# A minibinder against an archaeal adenylate cyclase

The binder covered a largely hydrophobic surface of an archaeal adenylate cyclase, where a β-sheet meets a helix and arginines line the rim. The starting design was a 75-residue helical minibinder. All structures and outcomes here came from computation, and none was confirmed by experiment.

Target sequence: MIEVEVKARAREDTKKRIAALGATPIGVENHLDLYFNSPLRDFKKSDEALRIRIKEDGARLTYKGPKLDQQTKSRRELTIRIDDPTQMRDILSLLGFVLSAEVRKKRTKYSYQGMVIALDEVEGLGTFLEVEAQAEANWEKEKDRVLSVLKRLELEHTIRRSYIELLEEKRADLKIG

Starting binder: SLSEILGLSDPDAFLEIIPSIYYEEYGDDPEAVIRAFEAQAAESPNGDIYRALADYVRENPSMADEMRRRRRRRQ

Folding the sequences together gives this model.
């Protein structure tokens, strides 16, 4: 499964523009995302991610492979539901994985033409817009669809950096001061 | 069973995640991945998980072909 995704900073009118598209509200989720680095290689350097996401309807373990193109955050993705995130964290620790970052956010989700639009309030970073689709094949076609949604929302500057990368940049900038 | 050890209703997806991370490291070579898991099993007080991962790689040879296919797409 390939997650096809684009990200941009949101604007004050972005929520109104989502409604104007005719997107259907799905709900609001609060995420605690725990990211793990590998005993084999530094996932920041290899552009990989391993994450436990804890939210209201349960927890999930996700692996994301390196980005597949230069325009989007499209990646190979494997996700499973997990019953006990504490037990999963212990298993990962026994396998040599190390907690490397946490991200907390409030996500407002919408459905639009088989895509998910997410309006994210990210602790420490502010508000972002993501559009994502899932693909087995023809993921290049899904790339055009998610980019088209950003264009219709008048969000011109795409961001390929993850929330972890953005948080690290912000912390590095503060240390210089 | 493995599902009881992991506390998962579908342990097969978890078993794909960890070997996939190892395949990326070892050039999609199942023998190298198996050797890495078995070395960890010998050195770890929780070697049963590592042995189960090695057995999974042995029992799922199509996974190596899938990983090679993914590598070609990136090139």
């Amino acid at each position: 499964m390939i997650e096809v995704e684009v990200k941009a900073r949101a604007r004050e009118d972005t929520k109104k523009r989502i409604a104007a598209l005719g997107a259907t509200p799905i709900g609001v989720e609060n995420h605690l995302d725990l990211y793990f680095n590998s005993p084999l290689r530094d996932f920041k350097k290899s552009d990989e991610a391993l994450r436990i996401r804890i939210k209201e309807d349960g927890a999930r373990l996700t692996y994301k492979g390196p980005k597949l193109d230069q325009q989007t955050k499209s990646r190979r993705e494997l996700t499973i539901r997990i019953d006990d995130p504490t037990q999963m964290r212990d298993i990962l620790s026994l396998l040599g994985f190390v907690l490397s970052a946490e991200v907390r956010k409030k996500r407002t989700k919408y459905s639009y033409q088989g895509m998910v639009i997410a309006l994210d309030e990210v602790e420490g970073l502010g508000t972002f817009l993501e559009v994502e689709a899932q693909a087995e094949a023809n993921w290049e076609k899904e790339k055009d669809r998610v980019l088209s949604v950003l264009k219709r929302l008048e969000l011109e500057h795409t961001i390929r950096r993850s929330y972890i990368e953005l948080l690290e940049e912000k912390r590095a900038d503060l240390k210089i001061g | 069973s493995l599902s009881e050890i992991l506390g998962l209703s579908d342990p097969d997806a978890f078993l794909e995640i960890i070997p996939s991370i190892y395949y990326e490291e070892y050039g999609d070579d199942p023998e190298a991945v198996i050797r890495a898991f078995e070395a960890q099993a010998a050195e770890s007080p929780n070697g049963d998980i590592y042995r189960a991962l090695a057995d999974y790689v042995r029992e799922n040879p199509s996974m190596a072909d899938e990983m090679r296919r993914r590598r070609r797409r990136r090139q």

Each round mutated the baseline, the best design up to that point. Mutated positions always belong to the binder.

## Round 1: I21M/E24L/N46E/Y50D

In helix 2, I21 rested on target F43, Y63 and F97, and E24 on target R41. Loop residue N46 touched target L94, while Y50 in helix 4 hydrogen-bonded to the target's L94 and L95 backbone. Given these mutations, the binder was predicted to bind far worse. No reliable pose emerged, possibly because two new carboxylates faced leucines.

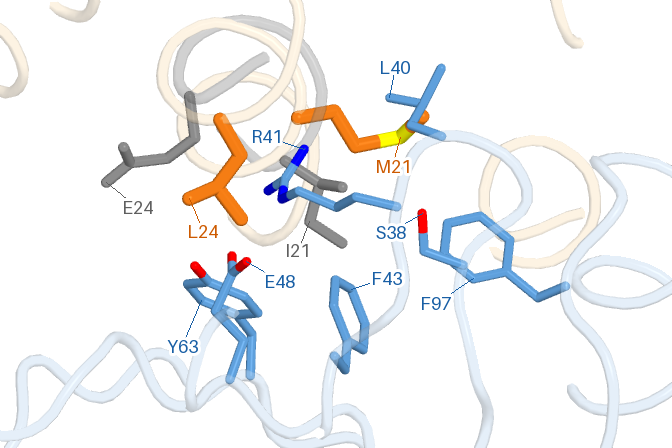
I21M/E24L overlaid on the baseline pose near target R41, F43, Y63 and F97, with old side chains gray, new ones orange and target residues blue. Each close-up shows one of several predicted models, with close polar atoms joined by dashes; the text goes by what most predictions agree on, which may be fewer bonds.

## Round 2: G7R/E25Y/Y50F

Loop residue G7 grazed target Q87, E25 formed a salt bridge with target R41, and Y50 bonded to the target backbone. Predicted binding fell sharply. R7 found no stable partner and Y25 made only glancing contact. F50 still lay against target L95 but lacked the hydrogen-bonding hydroxyl, a plausible part of the cost.

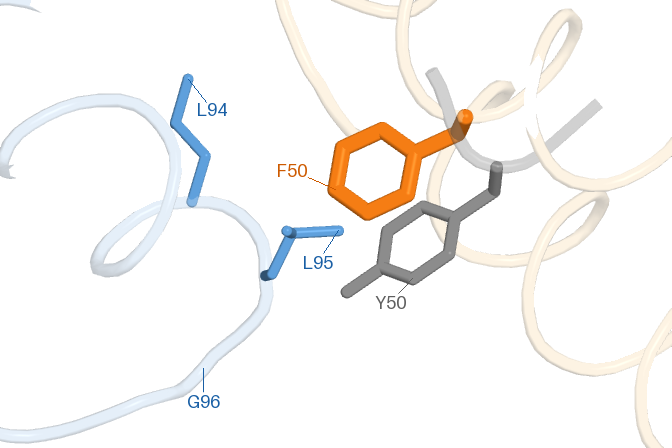
Y50F beside target L94, L95 and G96.

## Round 3: F14I/L53Y/E66W

F14 sat among target L61, M88 and I91, L53 brushed target L95, and E66 paired with target R76. Introducing the mutations decreased predicted affinity. The pose shifted, with I14 touching target I91 and L95, Y53 meeting target L95, and W66 losing contact. Isoleucine may have been too short to replace the ring.

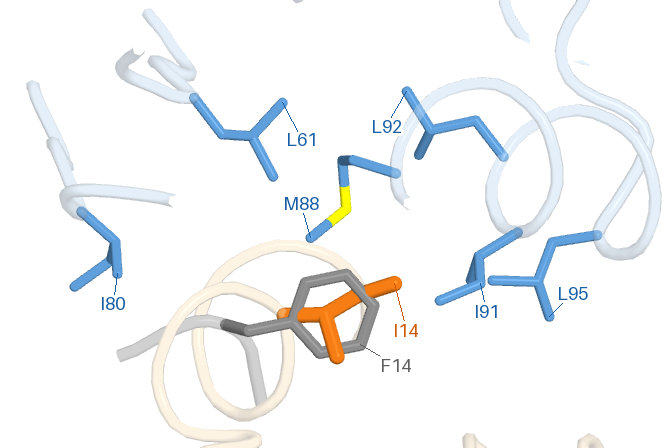
F14I among target L61, M88, I91 and L95.

## Round 4: I17H/S20I/Y50I/L53F

I17 lay on target L61, Y63 and L78, and S20 skimmed L78. Y50 and, faintly, L53 touched target L95. The predicted comparison strongly favored the baseline. The variant could not be placed with confidence. Burying a polar histidine and removing the Y50 hydroxyl were both possible causes.

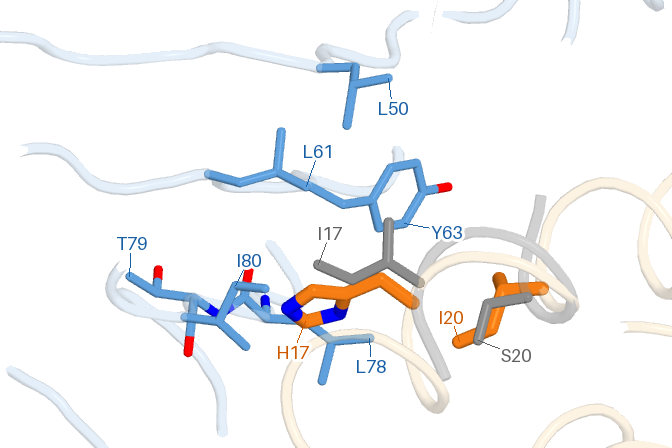
I17H/S20I overlaid on the baseline pose near target L61, Y63 and L78.

## Round 5: R70Y

R70, in helix 5, pressed against target R76, positive charge beside positive charge. The modelled consequence of R70Y was a gain in binding, and it became the baseline. Y70 kept the contact with target R76 and added target I2. The ring probably relieved repulsion while covering more nonpolar surface.

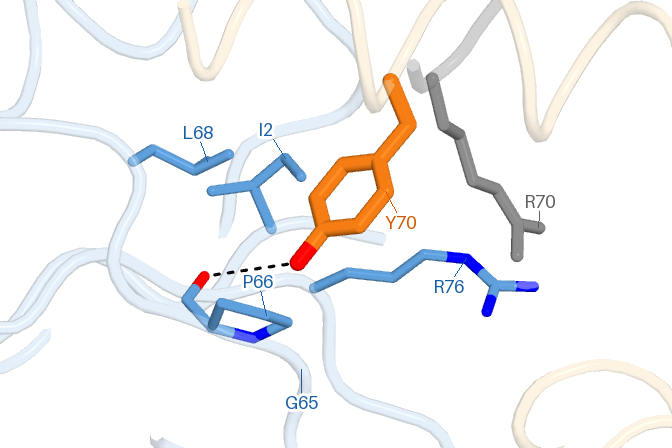
R70Y with target I2, P66, L68 and R76.

## Round 6: I21Q/Y22F/Y26D/R74K

I21 nestled against target F43, L50, Y63 and F97. Y22 and, lightly, Y26 touched target L40, and R74 lay on target P66 and L68. With these mutations, much weaker binding was expected. No dependable pose was found. A polar glutamine in the aromatic pocket was a likely contributor.

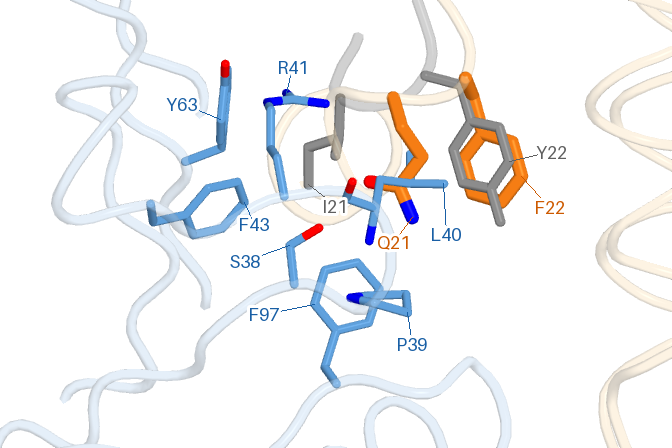
I21Q/Y22F overlaid on the baseline pose near target L40, F43, Y63 and F97.

## Round 7: E16K/E25H/M67Q/R73L

E16 and E25 made salt bridges to target R76 and R41, respectively. M67 grazed target R76, and R73 touched target W139 and bonded to the target's A137 backbone. Predicted binding stayed about level, so the baseline stood. K16 retained contact with target L78 and H25 with target L40, while Q67 and L73 hardly engaged. The lost polar links seemed dispensable, perhaps because binder E66 now paired with target R76.

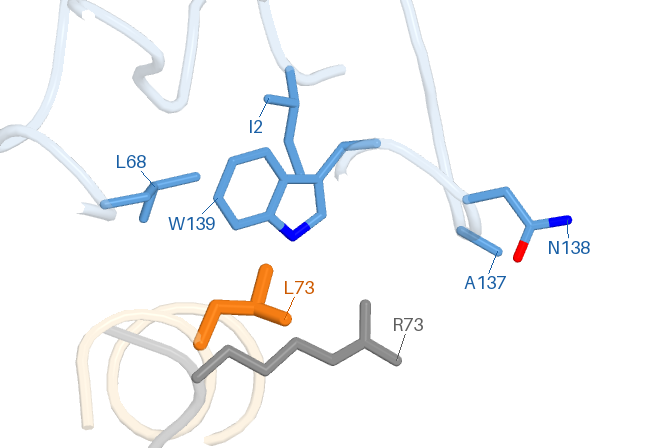
R73L near target I2, L68, A137 and W139.

## Round 8: L6V/S20I/R73W

L6, in helix 1, touched target I91. S20 met target Y63 and hydrogen-bonded to target R76, and R73 reached target A137 and W139. The mutations left predicted affinity essentially unchanged and were not kept. V6 and I20 retained those neighbors, and W73 added target I2. New packing may have offset the lost hydrogen bonds.

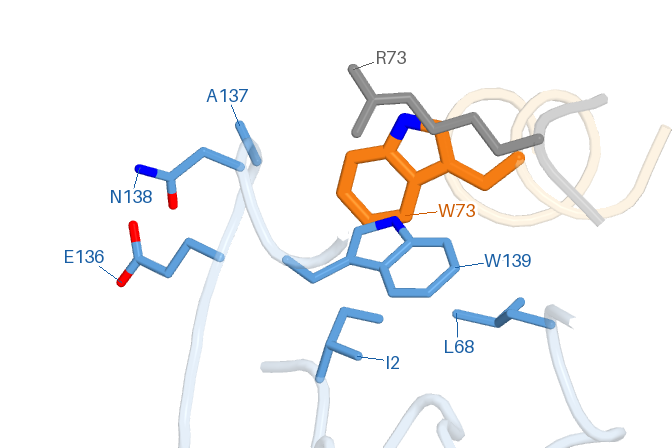
R73W near target I2, A137 and W139.

## Round 9: F14Y/L53V/Y70D/R73L

F14 now spanned target L61, I80, M88, I91 and L95, which L53 also brushed. Y70 covered target I2 and R76, and R73 bonded to target A137. The baseline held a large predicted advantage. Y14 kept only target I80 and M88, V53 remained marginal, and L73 disengaged. D70 gained a salt bridge to target R76 but lost I2. The hydroxyl of Y14 probably suited its nonpolar pocket poorly.

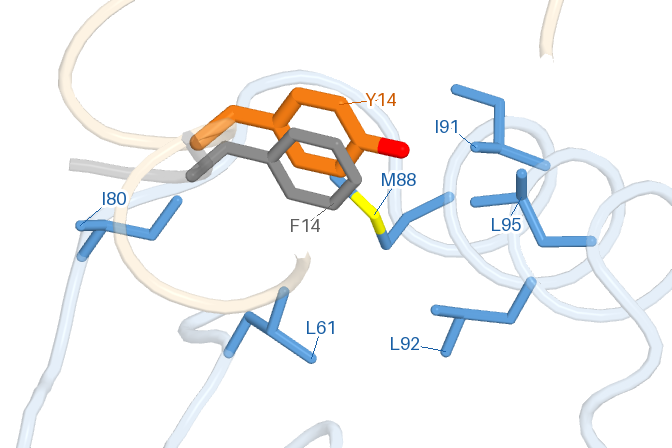
F14Y among target L61, I80, M88, I91 and L95.

## Round 10: A13P

A13, early in helix 2, touched target I80. A13P made no appreciable difference to modelled binding and was set aside. P13 kept the same contact, consistent with proline often being tolerated near the start of a helix.

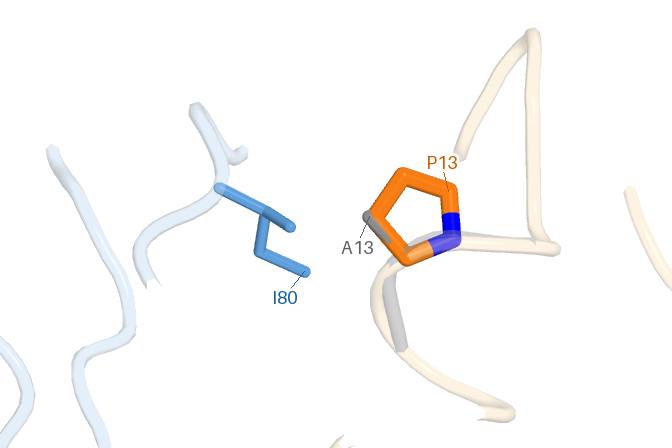
A13P beside target I80.

## Round 11: G7N/F14W/E25A/M63D

G7 skimmed target Q87, F14 filled its hydrophobic pocket, E25 paired with target R41, and M63 grazed target R76. So mutated, the binder was expected to bind worse. W14 lost target L61 and L95, A25 made little contact, and N7 and D63 made none that lasted. The larger indole may have fitted less snugly than phenylalanine.

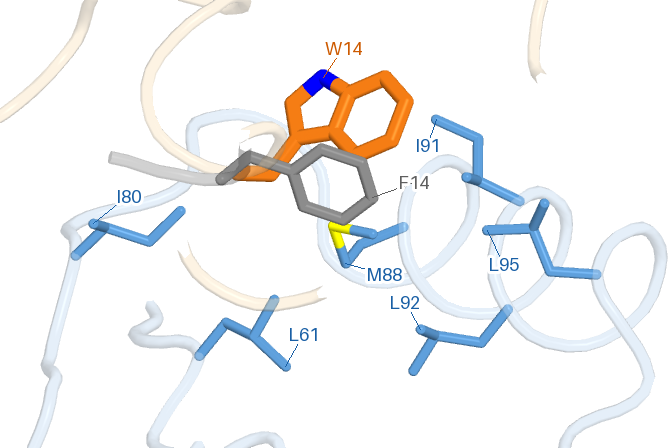
F14W among target L61, I80, M88, I91 and L95.

## Round 12: S20G/E25L/M63R/R73N

S20 bonded to target R76, which M63 brushed, while E25 paired with target R41 and R73 bonded to target A137. Computed binding dropped steeply. With no trustworthy pose, contacts offered no explanation. Glycine might have loosened helix 2, or R63 might have repelled target R76.

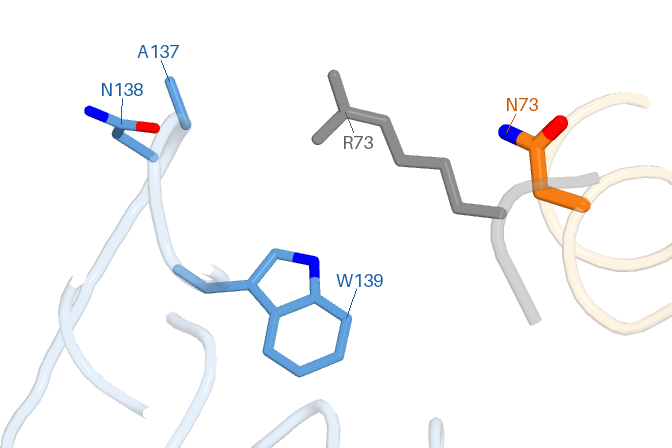
R73N near target A137, N138 and W139.

## Round 13: Y22I

Y22, in helix 2, lay against target L40. Introducing Y22I alone greatly decreased predicted affinity. I22 still touched L40, but binder F14, S20 and E25 lost target L95, Y63 and L40, respectively. The aromatic ring may have helped seat the whole helix.

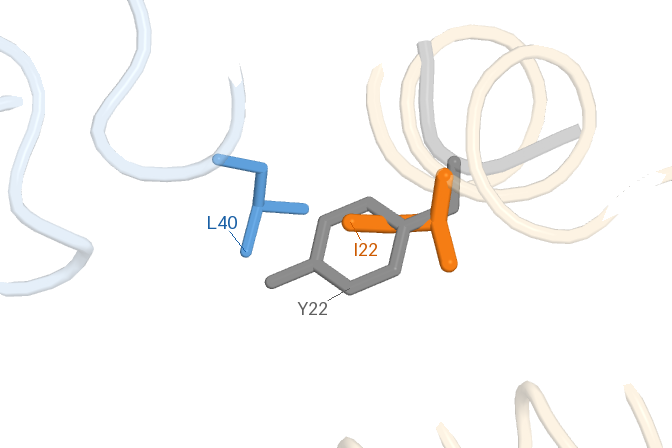
Y22I beside target L40.

## Round 14: L8Q/F14M/I21E/E25I

Loop residue L8 touched target I82 and M88, F14 and I21 occupied their hydrophobic pockets, and E25 paired with target R41. The prediction favored the baseline by a wide margin. The variant had no convincing pose. Polar groups at 8 and 21 would be costly to bury, although neither was tested alone.

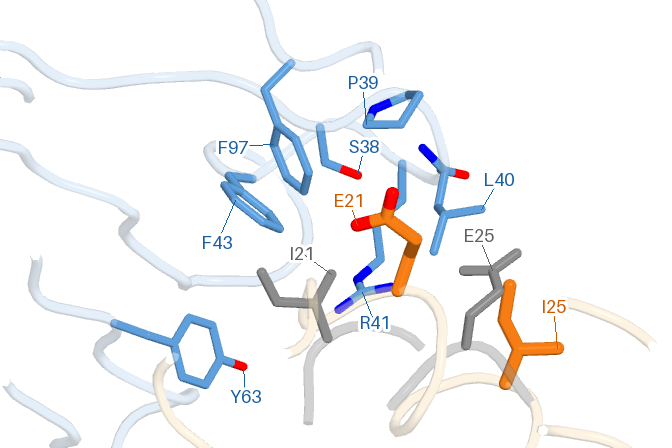
I21E/E25I overlaid on the baseline pose near target L40, R41, F43 and F97.

## Round 15: S20T/E25H/N46A/R73L

S20 touched target Y63 and R76, E25 target L40 and R41, N46 target L94, and R73 target A137 and W139. The result was a gain in predicted binding, and all four mutations entered the baseline. T20 packed against target Y63 and L78, H25 and A46 kept target L40 and L94, and L73 made only slight contact. E25H and R73L had also appeared in the round 7 tie, so T20 or A46 may have helped, but neither was isolated.

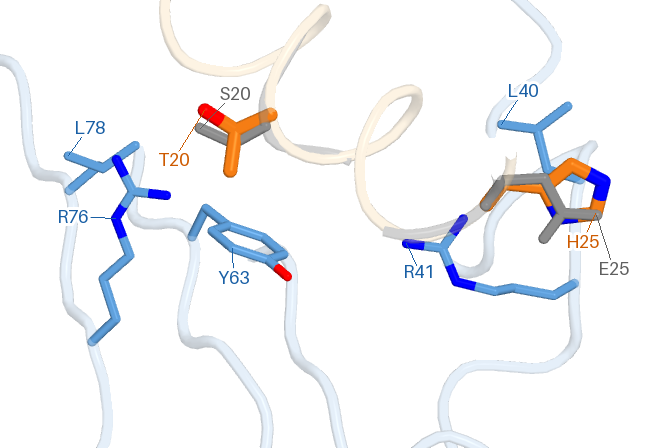
S20T/E25H with target L40, R41, Y63, R76 and L78.

## Round 16: E16K/P19A/D28A

E16 touched target L78 but no longer paired with target R76. P19, in helix 2, and D28, in a loop, had no stable target contact. With these mutations the binder was predicted to bind better, and they were carried forward. K16 kept target L78 but put a like charge near R76, and neither alanine engaged, so the mutated residues' contacts did not explain the gain. Removing a mid-helix proline may have steadied helix 2, where F14 now also reached target L92.

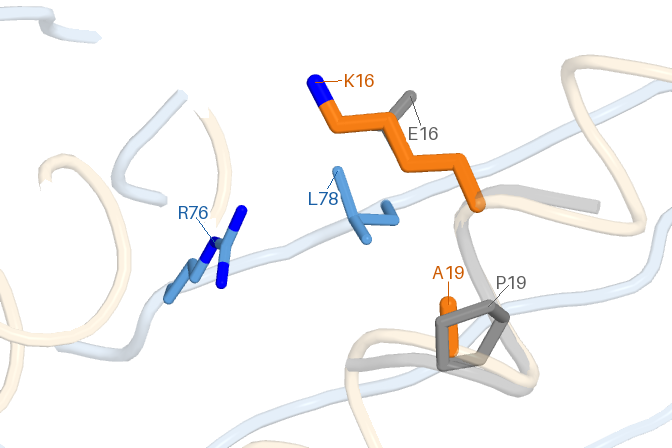
E16K/P19A near target R76 and L78.

## Round 17: Y22W/E24K/R74Y

Y22 touched target L40, E24 lay on target R41 near the like-charged E48, and R74 covered target P66 and L68. Predicted binding was roughly tied, and the baseline was retained. W22 added target P39 and F97, and Y74 bonded to the target's P66 backbone. K24 exchanged one like-charged neighbor for another, target R41, and gains and losses perhaps cancelled.

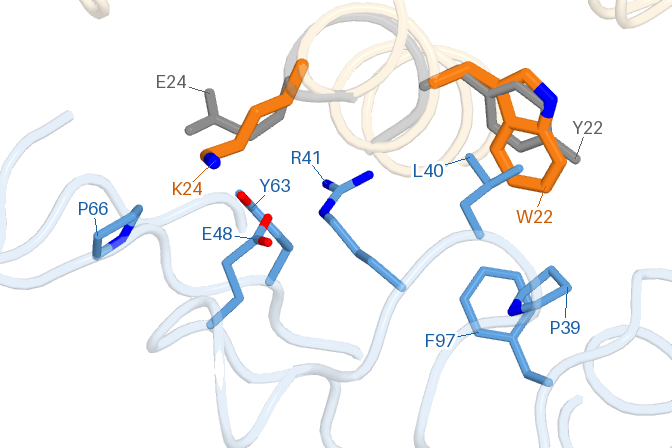
E24K/Y22W with target P39, L40, R41, E48 and F97.

## Round 18: H25F/Y50R/R74K

H25 touched target L40, Y50 packed and hydrogen-bonded at target L95, and R74 covered target P66 and L68. The modelled consequence was a loss of binding. F25 added target R41, K74 lost target L68, and R50 still touched target L95 but bonded to the L94 backbone instead. Arginine may have been an imperfect substitute for tyrosine's rigid ring.

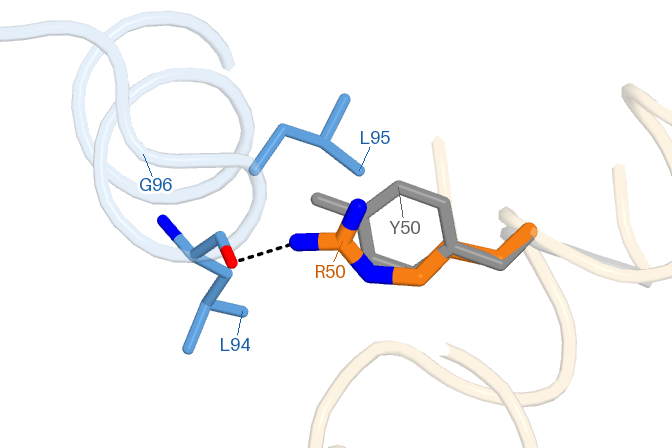
Y50R beside target L94, L95 and G96.

## The final design

The best design came from round 16 and carried E16K/P19A/S20T/E25H/D28A/N46A/R70Y/R73L. It had a confidently modelled interface and was predicted to bind far better than the start.

Final binder: SLSEILGLSDPDAFLKIIATIYYEHYGADPEAVIRAFEAQAAESPAGDIYRALADYVRENPSMADEMRRYRRLRQ

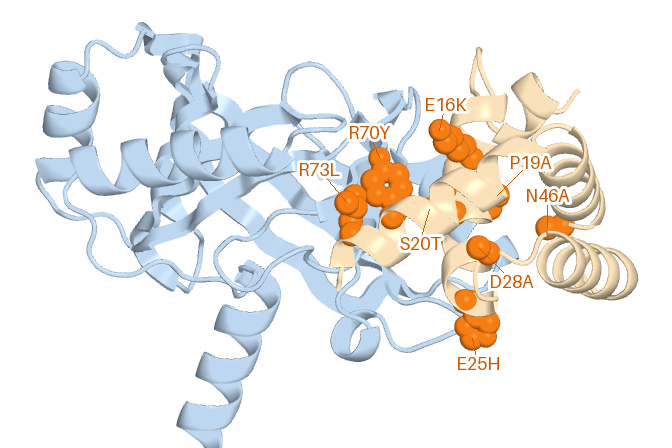
The final complex, with the target pale blue, the binder pale orange and side chains that differ from the start as orange spheres.

## What the predictions favor

The predictions favored a hydrophobic face on binder helix 2: phenylalanine at 14 against target L61, M88 and I91, isoleucine at 17 on the sheet, and isoleucine at 21 against target F43, Y63 and F97. Tyrosine was preferred at 50, where it both packed on target L95 and bonded to its backbone. Every variant altering these positions lost ground, though always with other mutations present.

Single mutations gave the clearest evidence. Position 70 favored tyrosine over arginine beside target I2 and R76. Position 22, by target L40, favored tyrosine over isoleucine, and tryptophan there was tolerated in combination.

The rim was more forgiving, with the salt bridges from binder 16 and 25 and the hydrogen bond from 73 all dispensable. The predictions argued against polar or charged groups in the hydrophobic core, resizing F14, and giving up the rings at 22 and 50.